Designing an antibody against a CGNR zinc finger protein

The starting design was an antibody Fv, a pair of heavy-chain and light-chain variable domains, with no reliably predicted way of sitting on its target, a CGNR zinc finger domain-containing protein from Actinomycetes.

Target: MTPPVDWPGLADEELLVAVANTAHGERDEFADAGSVRAWWRSVGPPLPARRGRSAPDDGVAMLRDLRAVIRRLALRNNGIEAHPGQASDLDTLTLRLDLRATPTLRADPSGDLARDIGAATVAALLRAMARPGWPRVKACRGDDCRWVYVDQSRNTSRRWCDMANCGNRAKIATFRARHQPAR

Starting design: VH: QVQLVQSGAEVKKPGASVKVSCKASGYDSLFNSISWVRQAPGQGIEWMGWIMFLIDFPNYAQKVQGRVTMTTDRSTSTAYMDLRSLRSDDTAVYYCARQGSIFYISDNGDNAMDVWGQGTTVTVSS VL: DVVMTQSPLSLPVTLGQPASISCRSSQSLLSSGGSTDLNWFQQRPGQSPRRLIYKASNRASGVPDRFSGSGSGTDFTLKISRVEAEDVGFYYCMQSSFSSSTFGGGTKVEIK

All structures and binding outcomes were computed from models of the complex, and none was measured. Residues were numbered sequentially along each chain. Each trial was built on and compared with the best design so far, called the template.

Trial 1. Heavy-chain I55F, S106F and D107E were combined with light-chain F98W, replacing residues with no dependable contacts. Engineered into the template, these swaps loosened predicted binding. Larger side chains at all four sites still left the antibody without a definite placement.

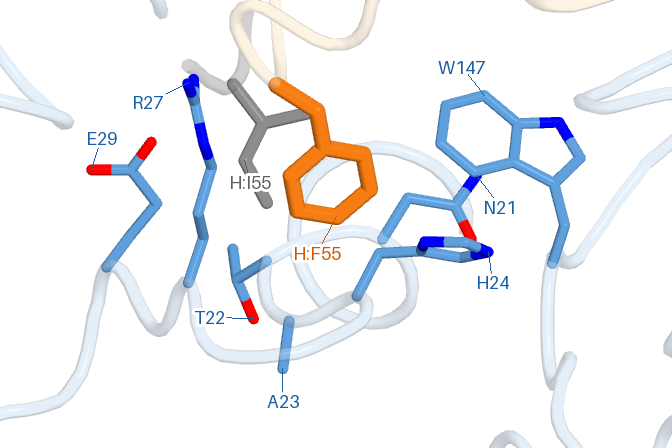
Heavy-chain I55F near target His24, Arg27 and Trp147, with the old side chain gray, the new one orange and target residues blue. Dashes in these pictures mark polar contacts in a single prediction; the discussion ignores those that don't recur across predictions.

Trial 2. Heavy-chain F31N, F57D and D107Q and light-chain F98M removed three aromatic rings, none with a known partner. The predicted binding verdict was worse. The pose remained uncertain, so contacts offered no explanation.

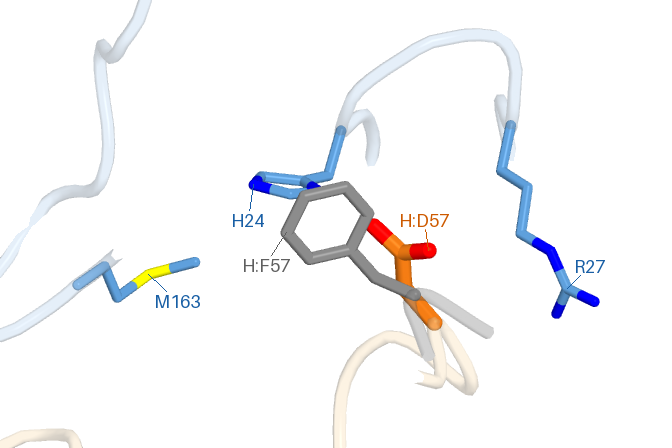
Heavy-chain F57D near target His24, Arg27 and Met163.

Trial 3. Heavy-chain L54N, I102W and I105L came with light-chain S32G, again at sites without established contacts. Predicted affinity stood below the template's, and no trustworthy interface emerged.

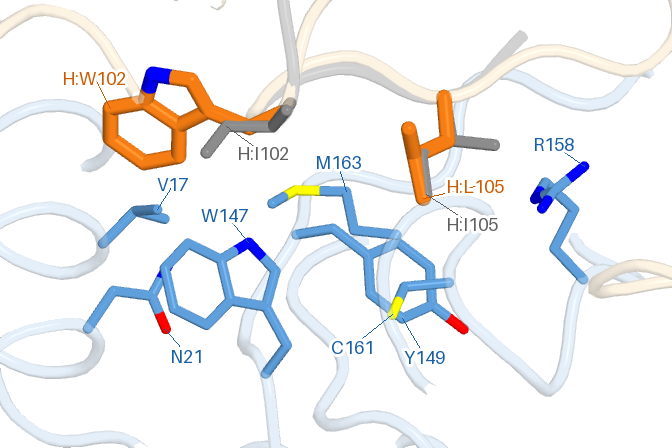
Heavy-chain I105L and I102W near target Trp147, Tyr149 and Arg158.

Trial 4. Heavy-chain L54H and I105R exchanged two greasy residues, whose partners were unknown, for polar ones. The pair was likely a setback for predicted binding. Neither newcomer found a reliable partner.

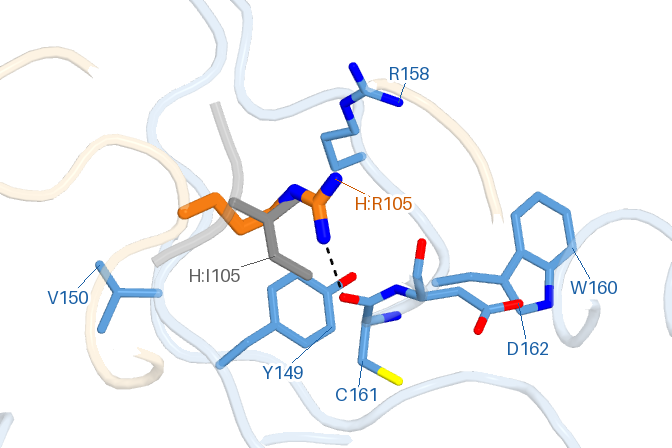
Heavy-chain I105R near target Tyr149, Arg158 and Asp162.

Trial 5. Heavy-chain F57A in CDR-H2 accompanied F103M, I105Y and D107I in CDR-H3, loops not yet placed on the target. Modeling suggested that the binder lost affinity. Its position stayed unresolved.

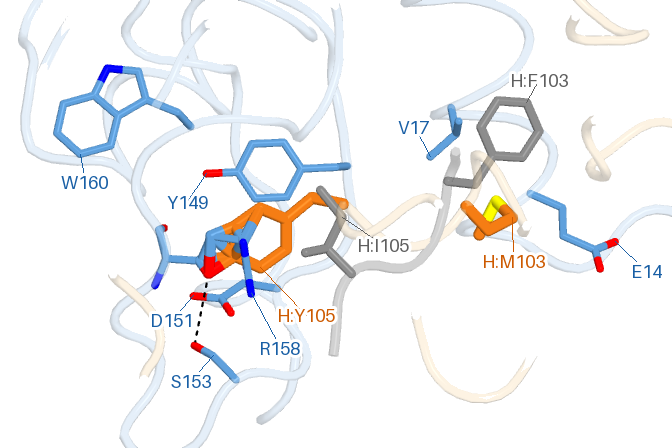
Heavy-chain I105Y and F103M near target Val17, Tyr149 and Arg158.

Trial 6. Heavy-chain L30M, F103H, Y104L and S106Y mostly rearranged the rings of CDR-H3, where contacts were still undefined. Introduced into the template, they weakened predicted binding, with no dependable pose to show why.

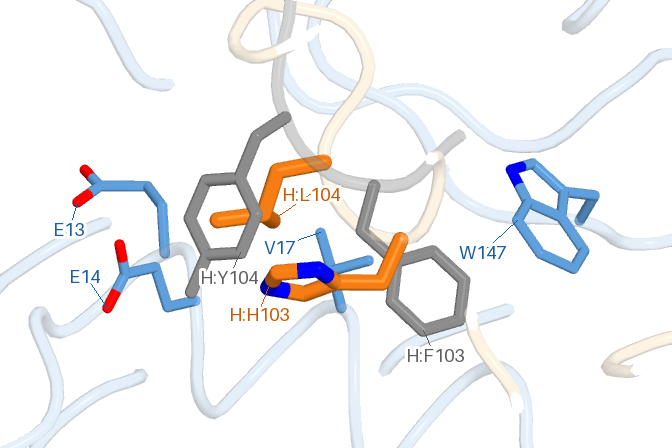
Heavy-chain Y104L and F103H near target Glu13, Val17 and Trp147, with the old binder laid onto the new pose.

Trial 7. Heavy-chain I55N, F57Y, F103Y and I105P altered residues that likewise had no assignable contacts. By prediction, binding worsened. The complex remained uncertain, and the starting design was still the template.

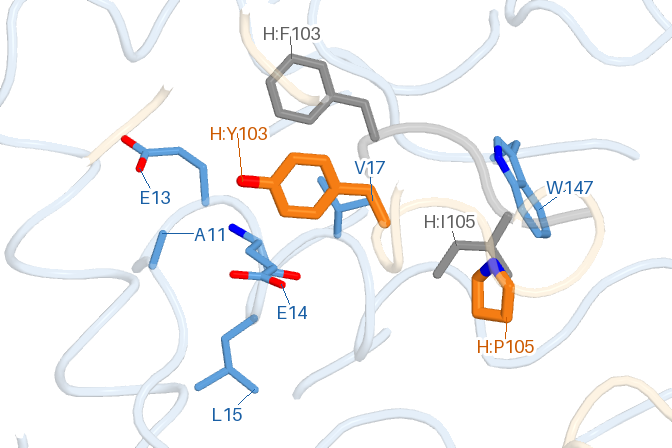
Heavy-chain I105P and F103Y near target Glu14, Val17 and Trp147, with the old binder laid onto the new pose.

Trial 8. Heavy-chain F103Y and Y104F moved a hydroxyl between neighboring CDR-H3 rings, neither previously placed. Predicted affinity stood far above the template's, and both swaps were kept. A credible pose appeared. Tyr103 lay against target Val17, Asn21 and Trp147 and hydrogen-bonded backbone to backbone with Val150. Phe104 nestled among target Glu13, Glu14, Val17, Val150 and Gln152. Losing its hydroxyl may have made this ring easier to bury beside the valines, though neither swap was tested alone.

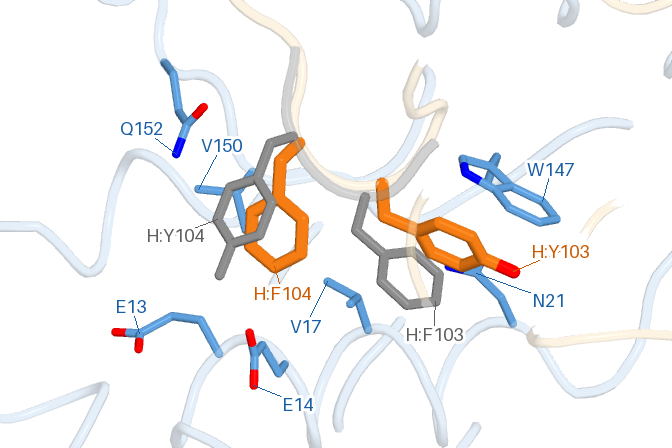
Heavy-chain F103Y and Y104F near target Val17, Asn21, Trp147 and Val150.

Trial 9. Heavy-chain F104I removed the ring beside target Val17 and Val150, while light-chain F98M replaced one that only grazed target Cys166. This was likely a large setback for predicted binding. The pose dissolved, perhaps because branched isoleucine could not cover the surface that a flat ring had.

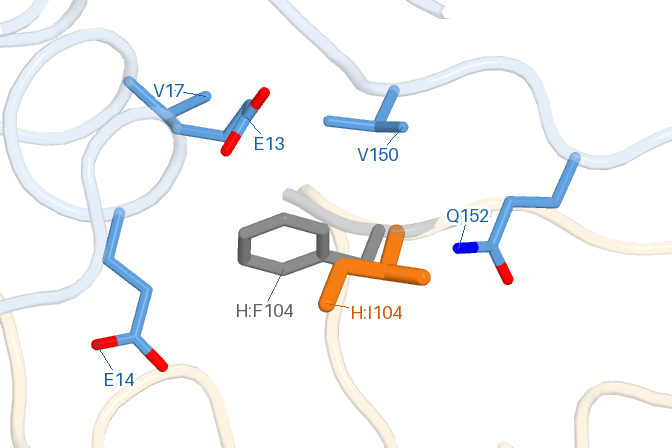
Heavy-chain F104I near target Glu13, Val17, Val150 and Gln152.

Trial 10. Heavy-chain Y103L and F104T replaced both rings around target Val17. Heavy-chain D28E lengthened an acid close to target Glu14, and light-chain S35L changed a residue brushing target Arg158. Modeling suggested a large loss of affinity. No reliable pose survived. Losing the rings was a plausible cause, although the other swaps could have contributed.

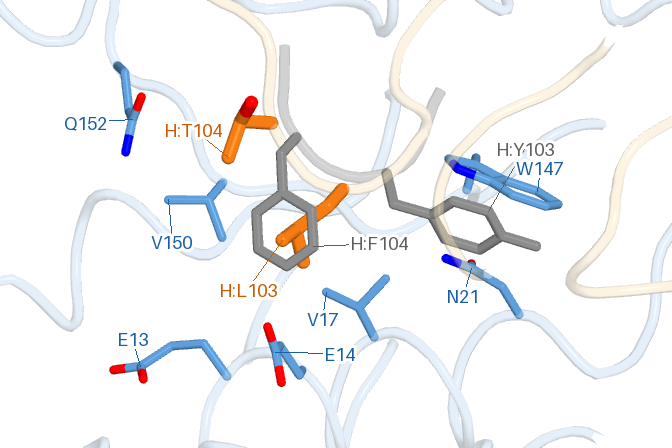
Heavy-chain Y103L and F104T near target Val17, Trp147 and Val150.

Trial 11. Heavy-chain I102L changed a residue that touched target Trp147 and hydrogen-bonded to it through the backbone. Light-chain S97A changed one without lasting contact. Engineered into the template, the pair tightened predicted binding and was carried forward. The pose shifted. Leu102 kept both interactions and also reached target Asp162 and Met163, while Ala97 skimmed Asn165. Branching farther from the backbone may have suited this surface better.

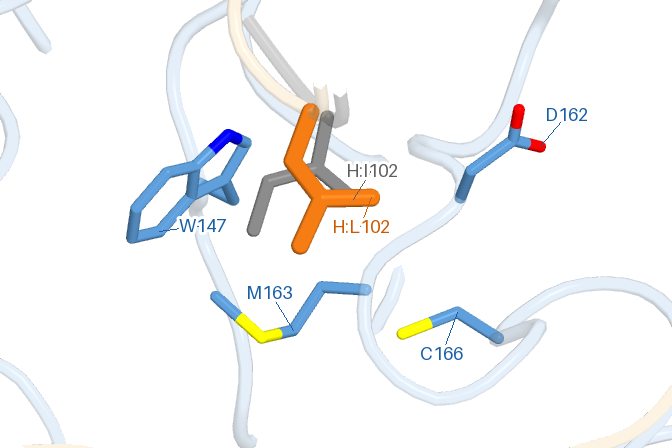
Heavy-chain I102L near target Trp147, Asp162 and Met163.

Trial 12. Four heavy-chain swaps came together: F31Y at a contact with target Glu14 and Val17, D56N at a salt bridge with Arg27, L102F beside Trp147, and N108L at a site without a steady partner. The predicted verdict was much worse. The placement became uncertain. Lost charge pairing or crowding at position 102 could each have been responsible.

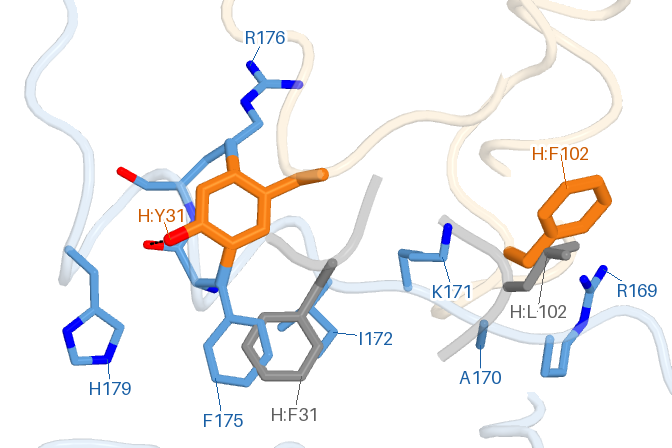
Heavy-chain L102F and F31Y, drawn with target residues including Arg169, Ile172 and Phe175.

Trial 13. Heavy-chain L54F enlarged a residue resting on target Ala18 and Val43, and light-chain S31F enlarged one with no regular contact. Predicted affinity fell far below the template's. Phe54 kept the same partners, and light-chain Phe31 only brushed target Gly167 and Asn168. The rings may have fitted poorly, but the contacts did not explain so large a loss.

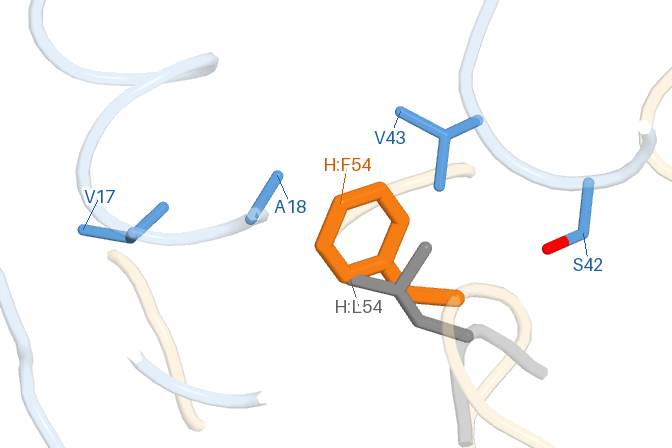
Heavy-chain L54F near target Ala18 and Val43.

Trial 14. Heavy-chain N59D and light-chain Q27T and S31N changed residues without steady contacts, while light-chain S96N changed one grazing target Asn165. The set was likely a setback for predicted binding. Asn96 lost that touch, light-chain Asn31 skimmed target Arg158, and heavy-chain Ile55 gained contact with target Thr22. These small differences gave no clear cause.

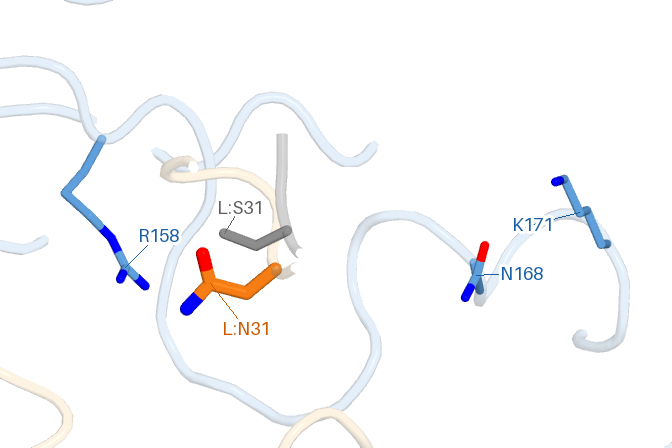
Light-chain S31N near target Arg158, Asn168 and Lys171.

Trial 15. Heavy-chain D28R joined light-chain S31D, S32I and G33N. Of the old residues, only Ser32 held a steady contact, with target Trp160. Modeling suggested that the binder gained affinity, and all four swaps were kept. Arg28 formed a salt bridge with target Glu14. Ile32 stayed against Trp160, while Asn33 met Arg158 and Trp160 and hydrogen-bonded to the latter's backbone. Asp31 found no partner. Charge pairing and a fuller grip on this target loop probably helped, though their shares were not separable.

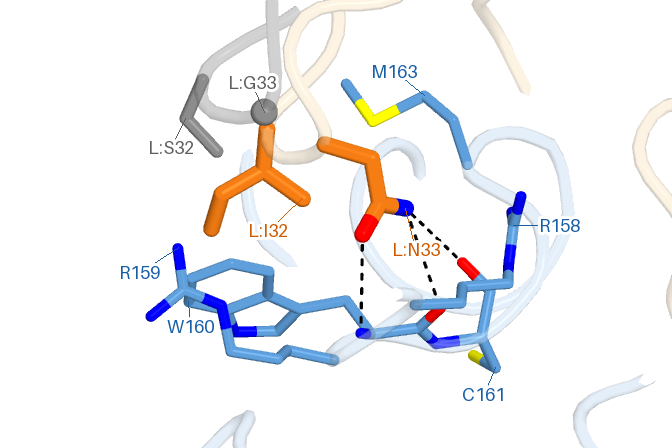
Light-chain S32I and G33N near target Arg158, Trp160 and Cys161, with the old binder laid onto the new pose.

Trial 16. Heavy-chain I105T changed a residue lying against target Tyr149, Arg158 and Cys161, with backbone hydrogen bonds to Val150 and Gln152. Light-chain F98V shrank one touching target Asn168. Placed in the template, they greatly loosened predicted binding. Thr105 kept the backbone bonds and hydrogen-bonded to Arg158 but lost Tyr149 and Cys161, while Val98 only grazed target Ala164. Heavy-chain Asp110 came close to like-charged target Asp162, and light-chain Leu30 lost its backbone bond to target Lys171. The new hydrogen bond apparently could not repay the lost packing and added repulsion.

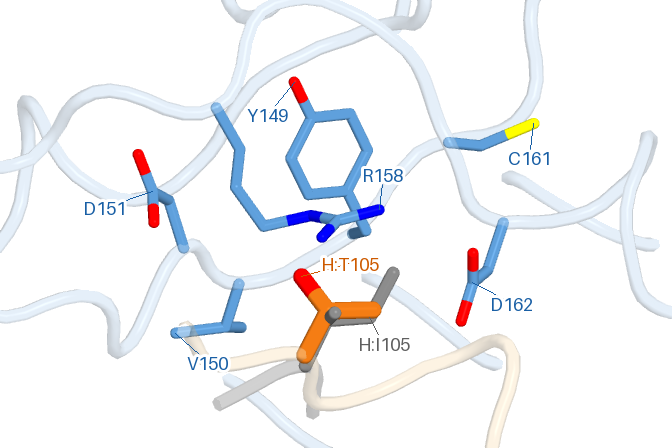
Heavy-chain I105T near target Tyr149, Arg158 and Cys161.

Trial 17. Heavy-chain F53P and D110N accompanied light-chain L30V and S35D. Only Leu30 had a steady contact, its backbone bond to target Lys171. The predicted verdict was improved binding, and the swaps were kept. That bond disappeared, but Asp35 formed a salt bridge with target Arg158, while Pro53 and Asn110 made no lasting contacts. The bridge was the most visible explanation, although no variant isolated it.

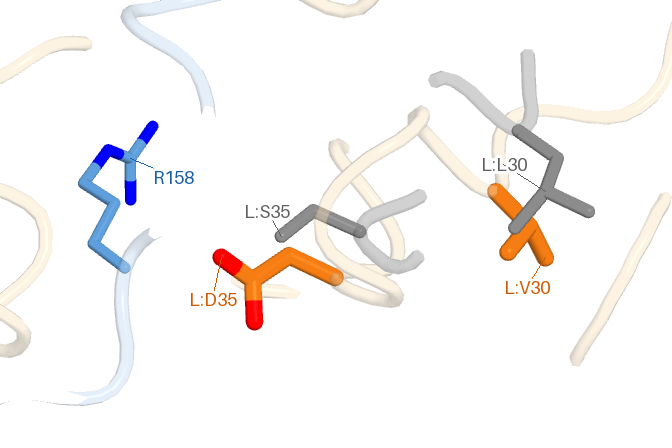
Light-chain L30V and S35D with target Arg158.

The best design combined the swaps from trials 8, 11, 15 and 17. It had a confidently modeled interface and far better predicted binding than the start.

Final design: VH: QVQLVQSGAEVKKPGASVKVSCKASGYRSLFNSISWVRQAPGQGIEWMGWIMPLIDFPNYAQKVQGRVTMTTDRSTSTAYMDLRSLRSDDTAVYYCARQGSLYFISDNGNNAMDVWGQGTTVTVSS VL: DVVMTQSPLSLPVTLGQPASISCRSSQSLVDINGDTDLNWFQQRPGQSPRRLIYKASNRASGVPDRFSGSGSGTDFTLKISRVEAEDVGFYYCMQSAFSSSTFGGGTKVEIK

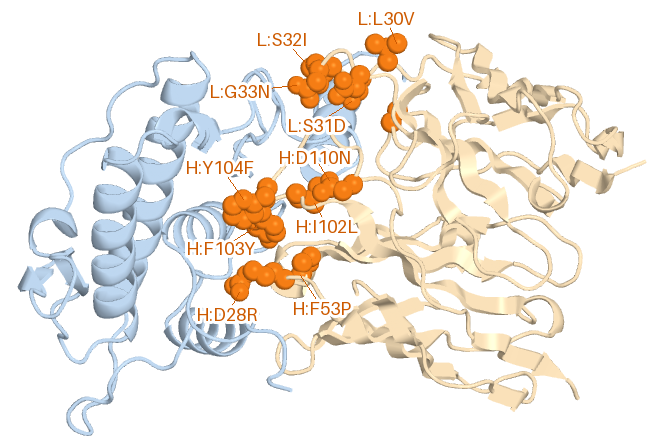
The final complex, with the target pale blue, the binder pale orange and side chains that differ from the start shown as orange spheres.

The predictions favored a hydrophobic CDR-H3 core in the heavy chain: leucine at 102 against target Trp147, tyrosine at 103 and phenylalanine at 104 around Val17, and isoleucine at 105 against Tyr149 and Cys161. Backbone hydrogen bonds tied this stretch to target Val150 and Gln152. Nearby, heavy-chain Leu54 covered target Ala18 and Val43, and heavy-chain Ile55 and Phe57 met His24.

Around that core, the models favored complementary charges, pairing heavy-chain Arg28 with target Glu14, heavy-chain Asp56 with Arg27, and light-chain Asp35 with Arg158. Light-chain Ile32 supplied a greasy contact for target Trp160, and Asn33 a polar one for the backbone from Arg159 to Cys161. Light-chain Lys55 remained near like-charged Arg158, a possible weakness.

Since swaps always came in groups, the cautions were inferences too. In the heavy chain, the predictions argued against removing the rings at 103 and 104, adding rings at 54 or 102, putting a small polar residue at 105, or neutralizing Asp56.